# Substitutions in a minibinder against holo-[acyl-carrier-protein] synthase

The target was holo-[acyl-carrier-protein] synthase from Frondihabitans.

Target sequence: MLPRARIGTDVFSVSDLESSVAAFGDRYLGRLFTPLELSQSARDPERLAARFAGKEAVAKILRLPSSAALPYRDIEIANAPSGAPLVRLHGLAREAALHQGVGRIEISLSHDTGRALATAVTLLTRKEPRIVNDAIRASLSAYGHLTSPVESLLDTDDLYQAGLSSHATVNVMLALEDELDIEFPDELLSRDTFATIAAIEAAARSLVPADAAADAR

Starting binder sequence: MKKYRYTPEQLEILKEIHKEIVATEGGDELDLELKAMMEFLRKYGFENNQPLTEDDFEYAFRQ

In silico complex, binder last:
Amino acid sequence: MLPRARIGTDVFSVSDLESSVAAFGDRYLGRLFTPLELSQSARDPERLAARFAGKEAVAKILRLPSSAALPYRDIEIANAPSGAPLVRLHGLAREAALHQGVGRIEISLSHDTGRALATAVTLLTRKEPRIVNDAIRASLSAYGHLTSPVESLLDTDDLYQAGLSSHATVNVMLALEDELDIEFPDELLSRDTFATIAAIEAAARSLVPADAAADAR
Amino acid sequence: MKKYRYTPEQLEILKEIHKEIVATEGGDELDLELKAMMEFLRKYGFENNQPLTEDDFEYAFRQ
Repeated sequence: MLPRARIGTDVFSVSDLESSVAAFGDRYLGRLFTPLELSQSARDPERLAARFAGKEAVAKILRLPSSAALPYRDIEIANAPSGAPLVRLHGLAREAALHQGVGRIEISLSHDTGRALATAVTLLTRKEPRIVNDAIRASLSAYGHLTSPVESLLDTDDLYQAGLSSHATVNVMLALEDELDIEFPDELLSRDTFATIAAIEAAARSLVPADAAADAR
Repeated sequence: MKKYRYTPEQLEILKEIHKEIVATEGGDELDLELKAMMEFLRKYGFENNQPLTEDDFEYAFRQ
């Protein structure tokens, strides 16, 4: 199966940016742009408007709720050595990308007749190993009813000794199937599969679909 | 105080699933209970969005 693509696009008015700069000055620019973005654009209104459109396009790829209050500086549109635009994610934007399997983001910027346009594209990668471990620990915290906080457990600690019961095991299994979009086959429906966080992770990773890297091999 | 999330009718279905698995499969009793619970929850838990409680488990397997 080919990896899924996400696309984001945005159009922004250069005159709207100019008006905001006139009204609020460096305070406005410092809220939206990193020092690197300001220096690389030479504070040119058309280049800044294009970068702002780029931030909006990338935010659409990340699918963050409007209430997330994402700082625009967390989506940095820099120049690669070639001069081409380069997306760098920080803070909440970086965390959102890692959680969703958003890989490298490619972006194109343009401006014409007082408007700036940005188009961003990414391919979703398979979930990272730490994402799987985090999902396991979250499910154990929610449904495991363990005698210790999950944060205090090593990946190799015996979960049954930590209080994991038979019914809690199944509740954790089902939560993991939903969170990771996997289905445990019958041969993995055993107590050995859930004896440790490491064992659960190995089983879950064997069930996650192959990523684009497997196709390139 | 007992806390059930599933009705007696639903928990009787879990008992029947368990009986069928035990009748057709060998192996460890606890693994067979786990398989029965997974089959039950995949059919009912998704629609009800409710995990088994300890009392549901005891009704089905320890009575």

All structures and effects on binding described here came from computational prediction rather than laboratory measurement.

## Asn48Pro/Gln50Leu

Binder loop residues Asn48 and Gln50 had no stable target contacts. With proline and leucine in their places, predicted binding was poorer, and the starting design remained the baseline. Neither new residue engaged the target, while binder Leu34 shifted from target Met173 and Leu189 to Thr169 and Arg191, suggesting an indirect effect on docking.

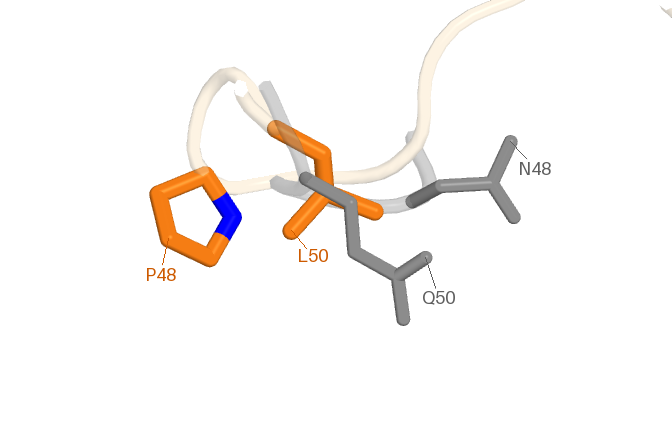
Asn48Pro/Gln50Leu, with old side chains in gray and new in orange; target residues, blue in close-ups, lie too far away to appear. The close-ups each come from a single predicted structure, whose polar contacts are dashed; the text goes by what most predictions agree on, which may be fewer bonds.

## Glu29Pro/Met38Ala

In binder helix 2, Glu29 lacked a lasting contact, whereas Met38 lay against target Val170, Met173 and Leu189. Carrying Glu29Pro/Met38Ala, the binder was predicted to bind more readily and became the baseline. Pro29 stayed free, Ala38 only grazed methionine's former partners, and binder Leu34 exchanged target Met173 for Thr169. Alanine may have eased crowding, or proline may have steadied the helix start.

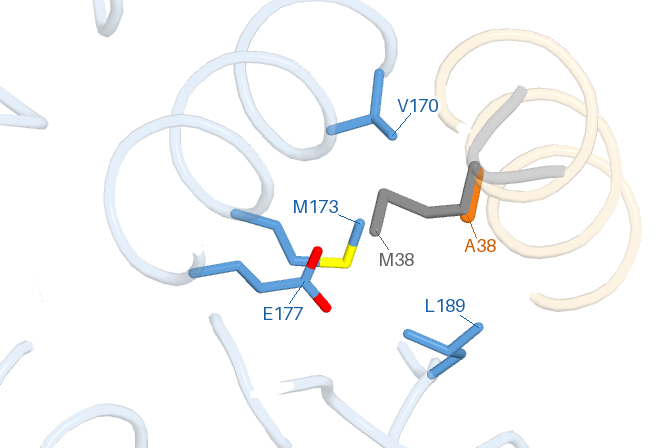
Met38Ala beside target Val170, Met173, Glu177 and Leu189.

## Met37Leu/Phe46Met

Binder Met37 rested on target Ser166, His167 and Val170, and the loop residue Phe46 brushed target Leu174. The Met37Leu/Phe46Met form performed far worse than the baseline in prediction and was discarded. Leu37 retained only Val170, and Met46 found no steady partner. Branched leucine perhaps lacked methionine's reach, although losing the ring could also have mattered.

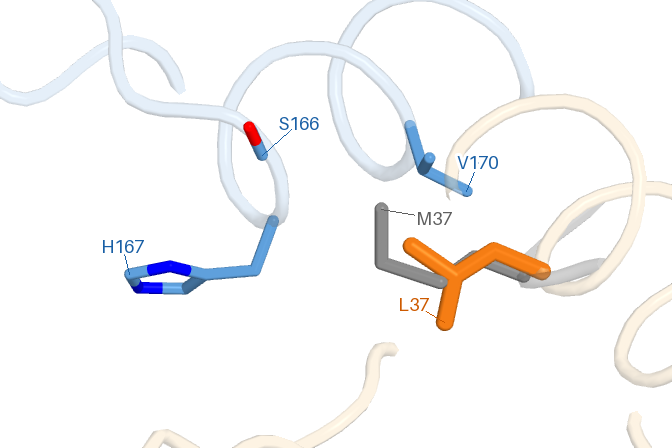
Met37Leu beside target Ser166, His167 and Val170.

## Arg5Asn/Leu30Phe

Binder Arg5 had no persistent target contact, while Leu30 in helix 2 touched target Arg191. With Arg5Asn/Leu30Phe, binding was expected to be better, and both substitutions joined the baseline. Asn5 remained unengaged, but Phe30 kept Arg191 and added target Tyr160 and Ser166. The ring's broader packing surface was the likelier cause, though it was not tested alone.

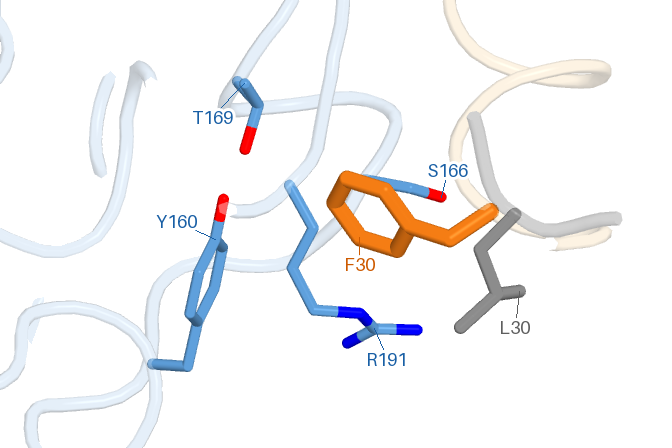
Leu30Phe among target Tyr160, Ser166, Thr169 and Arg191.

## Glu47Asp/Asn48Pro/Gln50Leu

None of these binder loop positions consistently touched the target. Bearing Glu47Asp/Asn48Pro/Gln50Leu, the binder was computed to bind more readily, and all three were carried forward. The Pro48 backbone hydrogen-bonded to target Tyr143, and binder Phe46 settled against target Tyr143 and Ala175, suggesting a better-fitting loop. Asn48Pro/Gln50Leu had fared worse earlier, so either Asp47 or the intervening baseline changes could have made the difference.

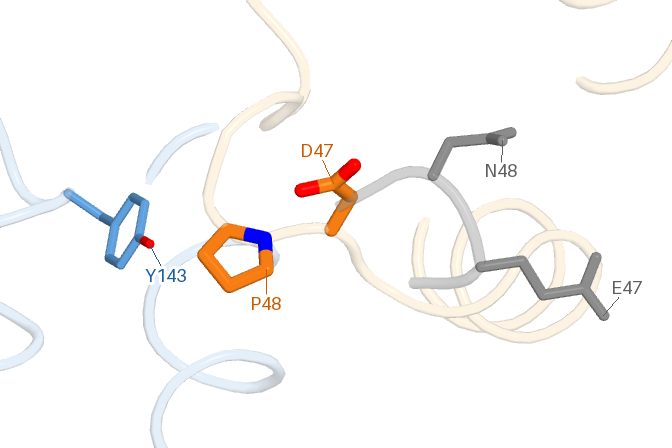
Asn48Pro and Glu47Asp near target Tyr143.

## Phe46Met/Phe57Asp

Binder Phe46 now covered target Tyr143, Leu174 and Ala175, and Phe57 in helix 3 met target His167. Against the target, the modelled Phe46Met/Phe57Asp form fell far below the baseline and was dropped. Asp57 kept His167 and added a hydrogen bond to it, but Met46 held none of the ring's contacts. That largely nonpolar patch probably favored a flat aromatic side chain.

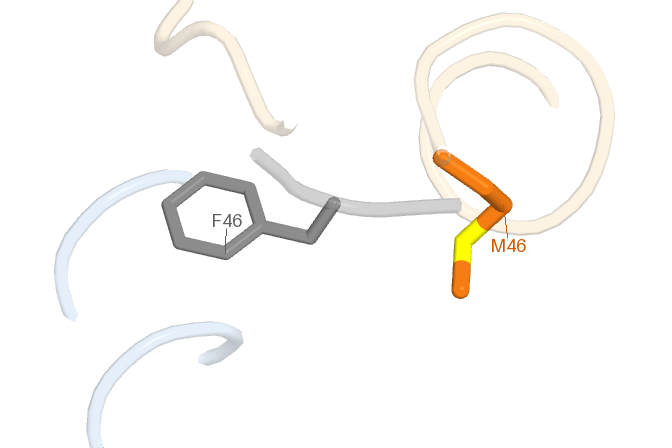
Phe46Met, with no target residue near enough to draw.

## Asp28Asn/Met37Phe

Binder loop residue Asp28 formed a salt bridge with target Arg191, while Met37 spanned target Ser166, His167 and Val170. When Asp28Asn/Met37Phe was introduced, predicted binding was far poorer, and the baseline stood. Phe37 kept the same partners and binder Glu33 gained a hydrogen bond to Ser166, but neutral Asn28 lost the bridge. The missing charge was a plausible cause, as was the ring's bulk.

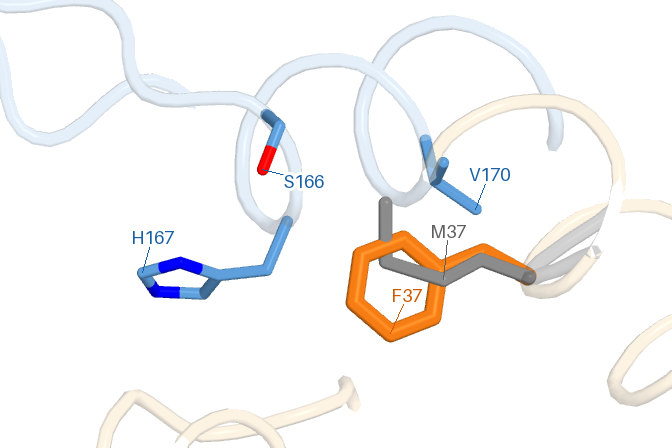
Met37Phe against target Ser166, His167 and Val170.

## Leu34Gln/Ala38Tyr/Leu41Gln

Along binder helix 2, Leu34 nestled among target Thr169, Val170, Leu189, Ser190 and Phe194, Ala38 skimmed the surface, and Leu41 met target Val170 and Leu174. With Leu34Gln/Ala38Tyr/Leu41Gln, the binder was predicted to bind much less readily and was not retained. Gln34 contacted only target Val170 and Met173, and Gln41 only Leu174. Tyr38 packed widely and hydrogen-bonded to target Glu177 and the Phe184 backbone. These gains apparently could not offset burying polar glutamines, or tyrosine itself displaced the helix.

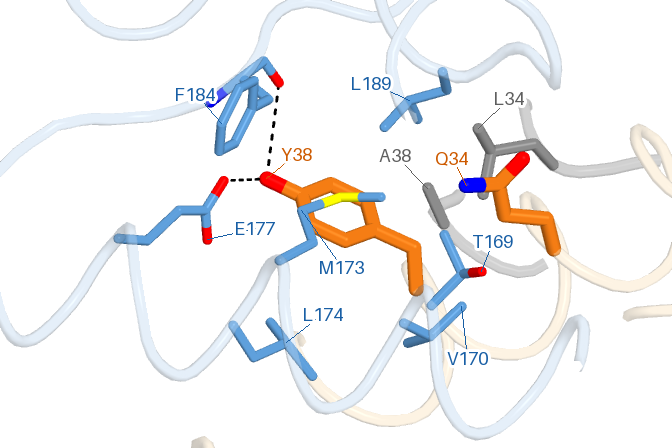
Leu34Gln and Ala38Tyr with target residues including Val170, Met173, Glu177 and Phe184.

## Asp28Leu/Leu52Tyr

In the binder's loops, Asp28 paired with target Arg191, and the Leu52 backbone hydrogen-bonded to target Asn171. The Asp28Leu/Leu52Tyr form was computed to perform far worse than the baseline, which was kept. Leu28 lost the salt bridge, while Tyr52 preserved the backbone bond and reached target His167 and Val170. Binder Met37 lost target Ser166 and His167, and binder Leu41 lost Val170, so tyrosine may have competed with existing packing.

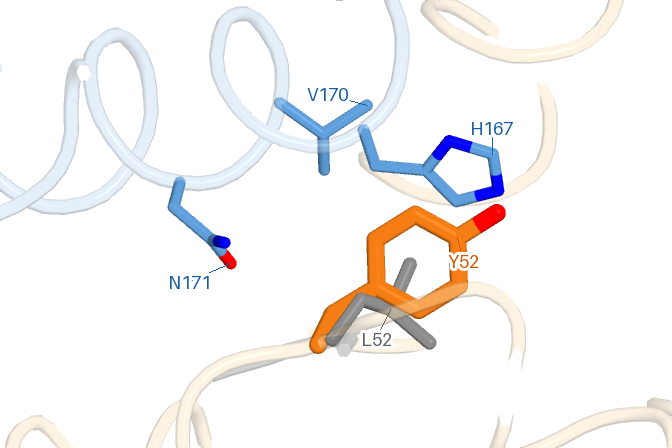
Leu52Tyr beside target His167, Val170 and Asn171.

## Pro51Leu/Thr53Asp

Binder loop residue Pro51 sat against target Tyr143 and Asn171, and Thr53 lightly touched target His167. Once Pro51Leu/Thr53Asp was made, binding was expected to be poorer, and the mutant was set aside. Both positions kept their partners, and binder Phe46 added target Asp178, so the contacts did not explain the decline.

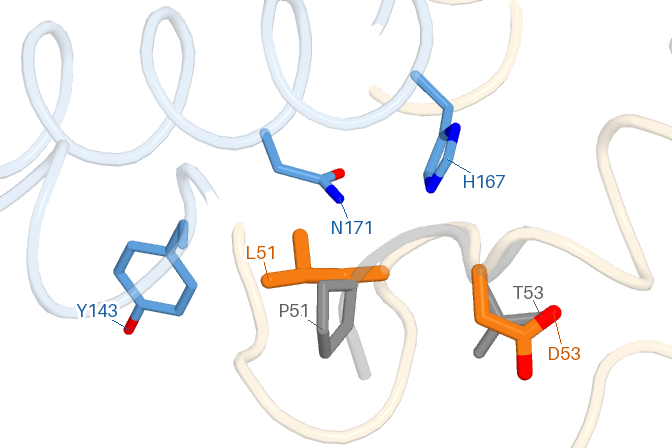
Pro51Leu/Thr53Asp near target Tyr143, His167 and Asn171.

## Phe30Tyr/Arg42Phe/Phe57Glu

Arg42 in binder helix 2 formed a salt bridge with target Glu177, touched Glu183 and hydrogen-bonded to the Phe184 backbone. Binder Phe30 met target Tyr160, Ser166 and Arg191, and Phe57 met target His167. Given Phe30Tyr/Arg42Phe/Phe57Glu, the binder was predicted to bind far less readily, leaving the baseline unchanged. No reliable binding arrangement emerged. Removing arginine from an acidic patch was one possible cause.

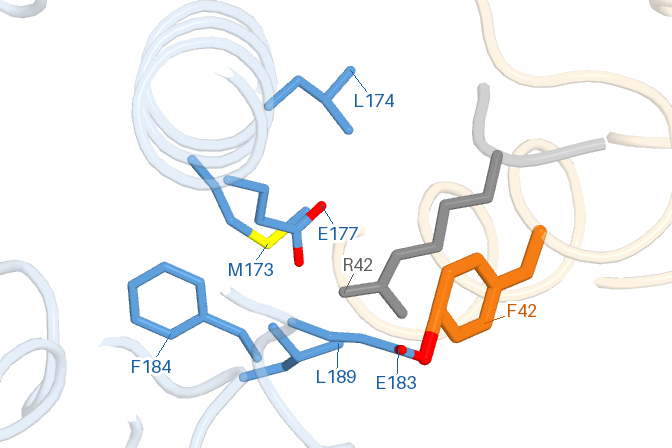
Arg42Phe with target residues including Glu177, Glu183 and Phe184.

## Leu34Glu/Ala38Gln

Binder Leu34 occupied the patch around target Val170, Leu189 and Phe194, with Ala38 at its edge. The Leu34Glu/Ala38Gln form fared far worse than the baseline in prediction and was rejected. Glu34 hydrogen-bonded to target Ser166 but kept only Val170 of its former partners, and Gln38 met target Met173 and Leu189. Binder Phe30 lost target Tyr160, and binder Asp31 lost target Ser190 and Arg191. A charge in this hydrophobic patch probably unsettled the helix.

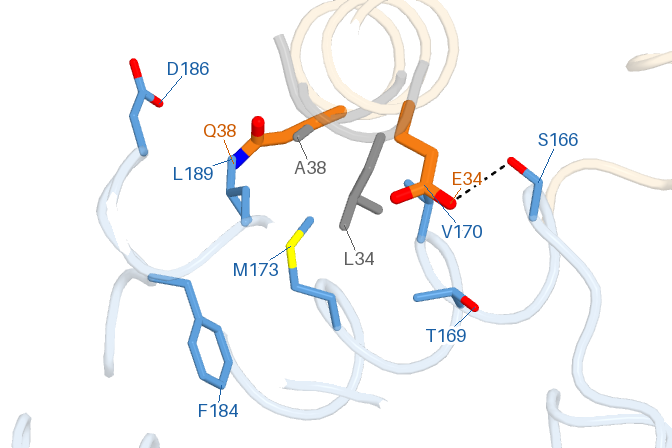
Leu34Glu/Ala38Gln with target residues including Ser166, Val170, Met173 and Leu189.

## Lys35Tyr/Met37Glu/Pro51Thr

Binder Lys35 leaned on target Leu189, Met37 on target Ser166, His167 and Val170, and Pro51 on target Tyr143 and Asn171. With Lys35Tyr/Met37Glu/Pro51Thr, computed binding was far poorer, and the baseline was retained. The mutant could not be placed with confidence, leaving the cause uncertain, although burying glutamate against Val170 may have been costly.

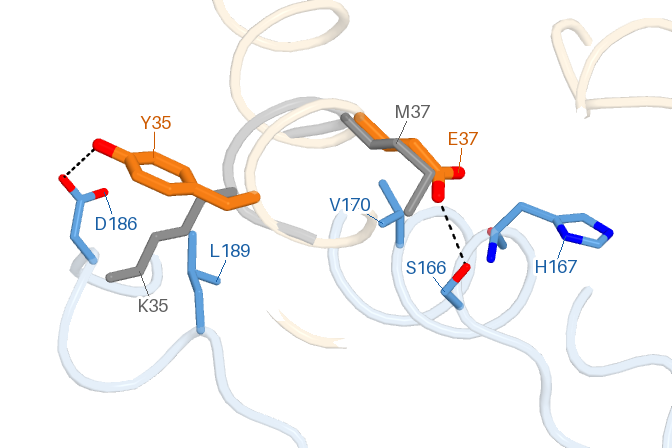
Met37Glu and Lys35Tyr near target Ser166, His167, Val170, Asp186 and Leu189.

## Leu34Gln/Phe46Lys/Leu52His

Binder Leu34 and Phe46 covered the patches around target Val170 and Leu174, respectively, and the Leu52 backbone bonded to target Asn171. Carrying Leu34Gln/Phe46Lys/Leu52His, the binder was expected to bind much less readily and was discarded. Its position on the target was unresolved, plausibly because both hydrophobic anchors had become polar.

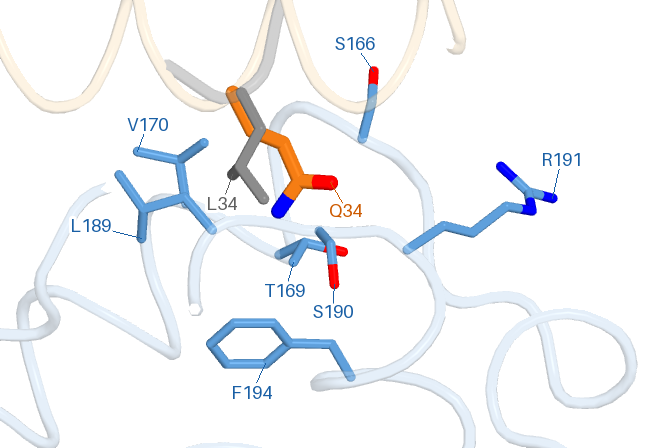
Leu34Gln with target residues including Thr169, Val170, Leu189 and Phe194.

## Leu52Asp/Glu54Asp

Binder Leu52 and, in helix 3, Glu54 made backbone hydrogen bonds to target Asn171 and His167, respectively; Glu54 also lay against that histidine. The modelled Leu52Asp/Glu54Asp form performed far worse than the baseline and was not kept. Asp52 bonded to His167 instead, Asp54 only grazed target Ser165 and His167, and binder Pro51 lost target Tyr143 and Asn171. The loop had apparently shifted, suggesting that even backbone bonds depended on side-chain identity.

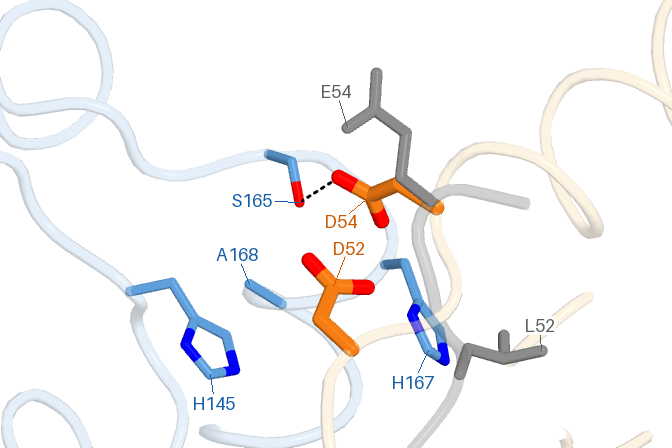
Leu52Asp/Glu54Asp near target His145, Ser165, His167 and Ala168.

## Arg42Val/Phe46Tyr/Phe57His

Binder Arg42 engaged target Glu177, Glu183 and Phe184, Phe46 covered target Tyr143, Leu174 and Ala175, and Phe57 touched target His167. When Arg42Val/Phe46Tyr/Phe57His was made, predicted binding was far poorer, and the baseline held. Val42 merely brushed Leu174, Tyr46 lost Tyr143, and His57 kept His167 while hydrogen-bonding to target Ser166. Losing arginine's polar network probably contributed.

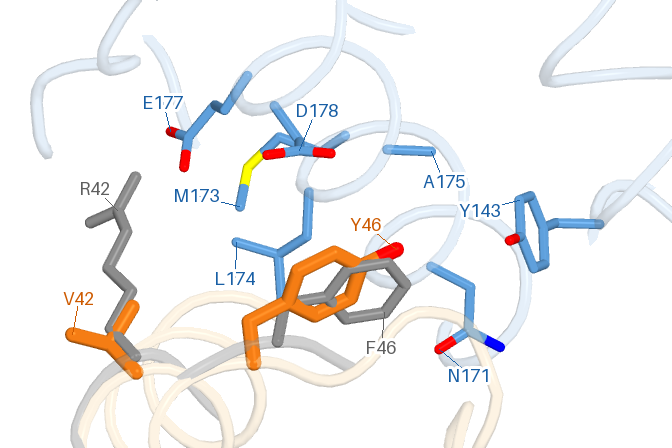
Phe46Tyr and Arg42Val with target residues including Tyr143, Leu174, Ala175 and Glu177.

## Arg5Asn/Glu29Pro/Leu30Phe/Met38Ala/Glu47Asp/Asn48Pro/Gln50Leu

The best design combined these substitutions. It was predicted to bind far better than the starting binder, with a confidently modelled interface.

Final binder sequence: MKKYNYTPEQLEILKEIHKEIVATEGGDPFDLELKAMAEFLRKYGFDPNLPLTEDDFEYAFRQ

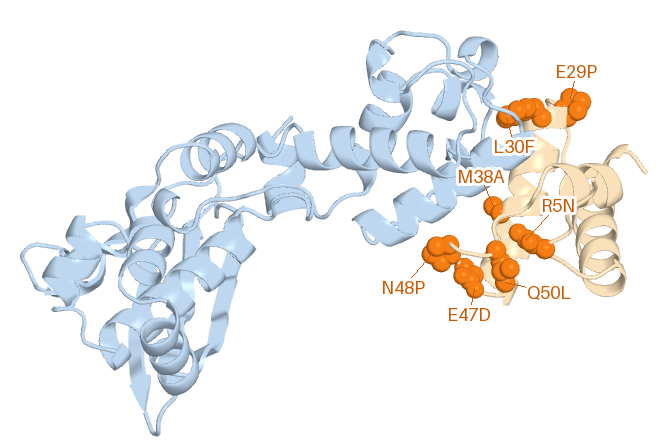
The final complex, with the target in pale blue, the binder in pale orange and substituted side chains as orange spheres.

The predictions favored a hydrophobic face on binder helix 2, with Leu34, Met37 and Leu41 around target Val170, a small residue at 38, and Phe30 against target Tyr160. Complementary charges flanked this face: binder Asp28 for target Arg191, and binder Arg42 for target Glu177. Beyond the helix, they favored binder Phe46, Pro48 and Pro51 around target Tyr143, binder Phe57 on target His167, and backbone bonds from binder Leu52 and Glu54 to target Asn171 and His167.

Because substitutions came in groups, each preference remained an inference. Taken together, the predictions argued against making the hydrophobic anchors polar, removing either salt bridge, or adding bulk that gained contacts at the expense of existing ones.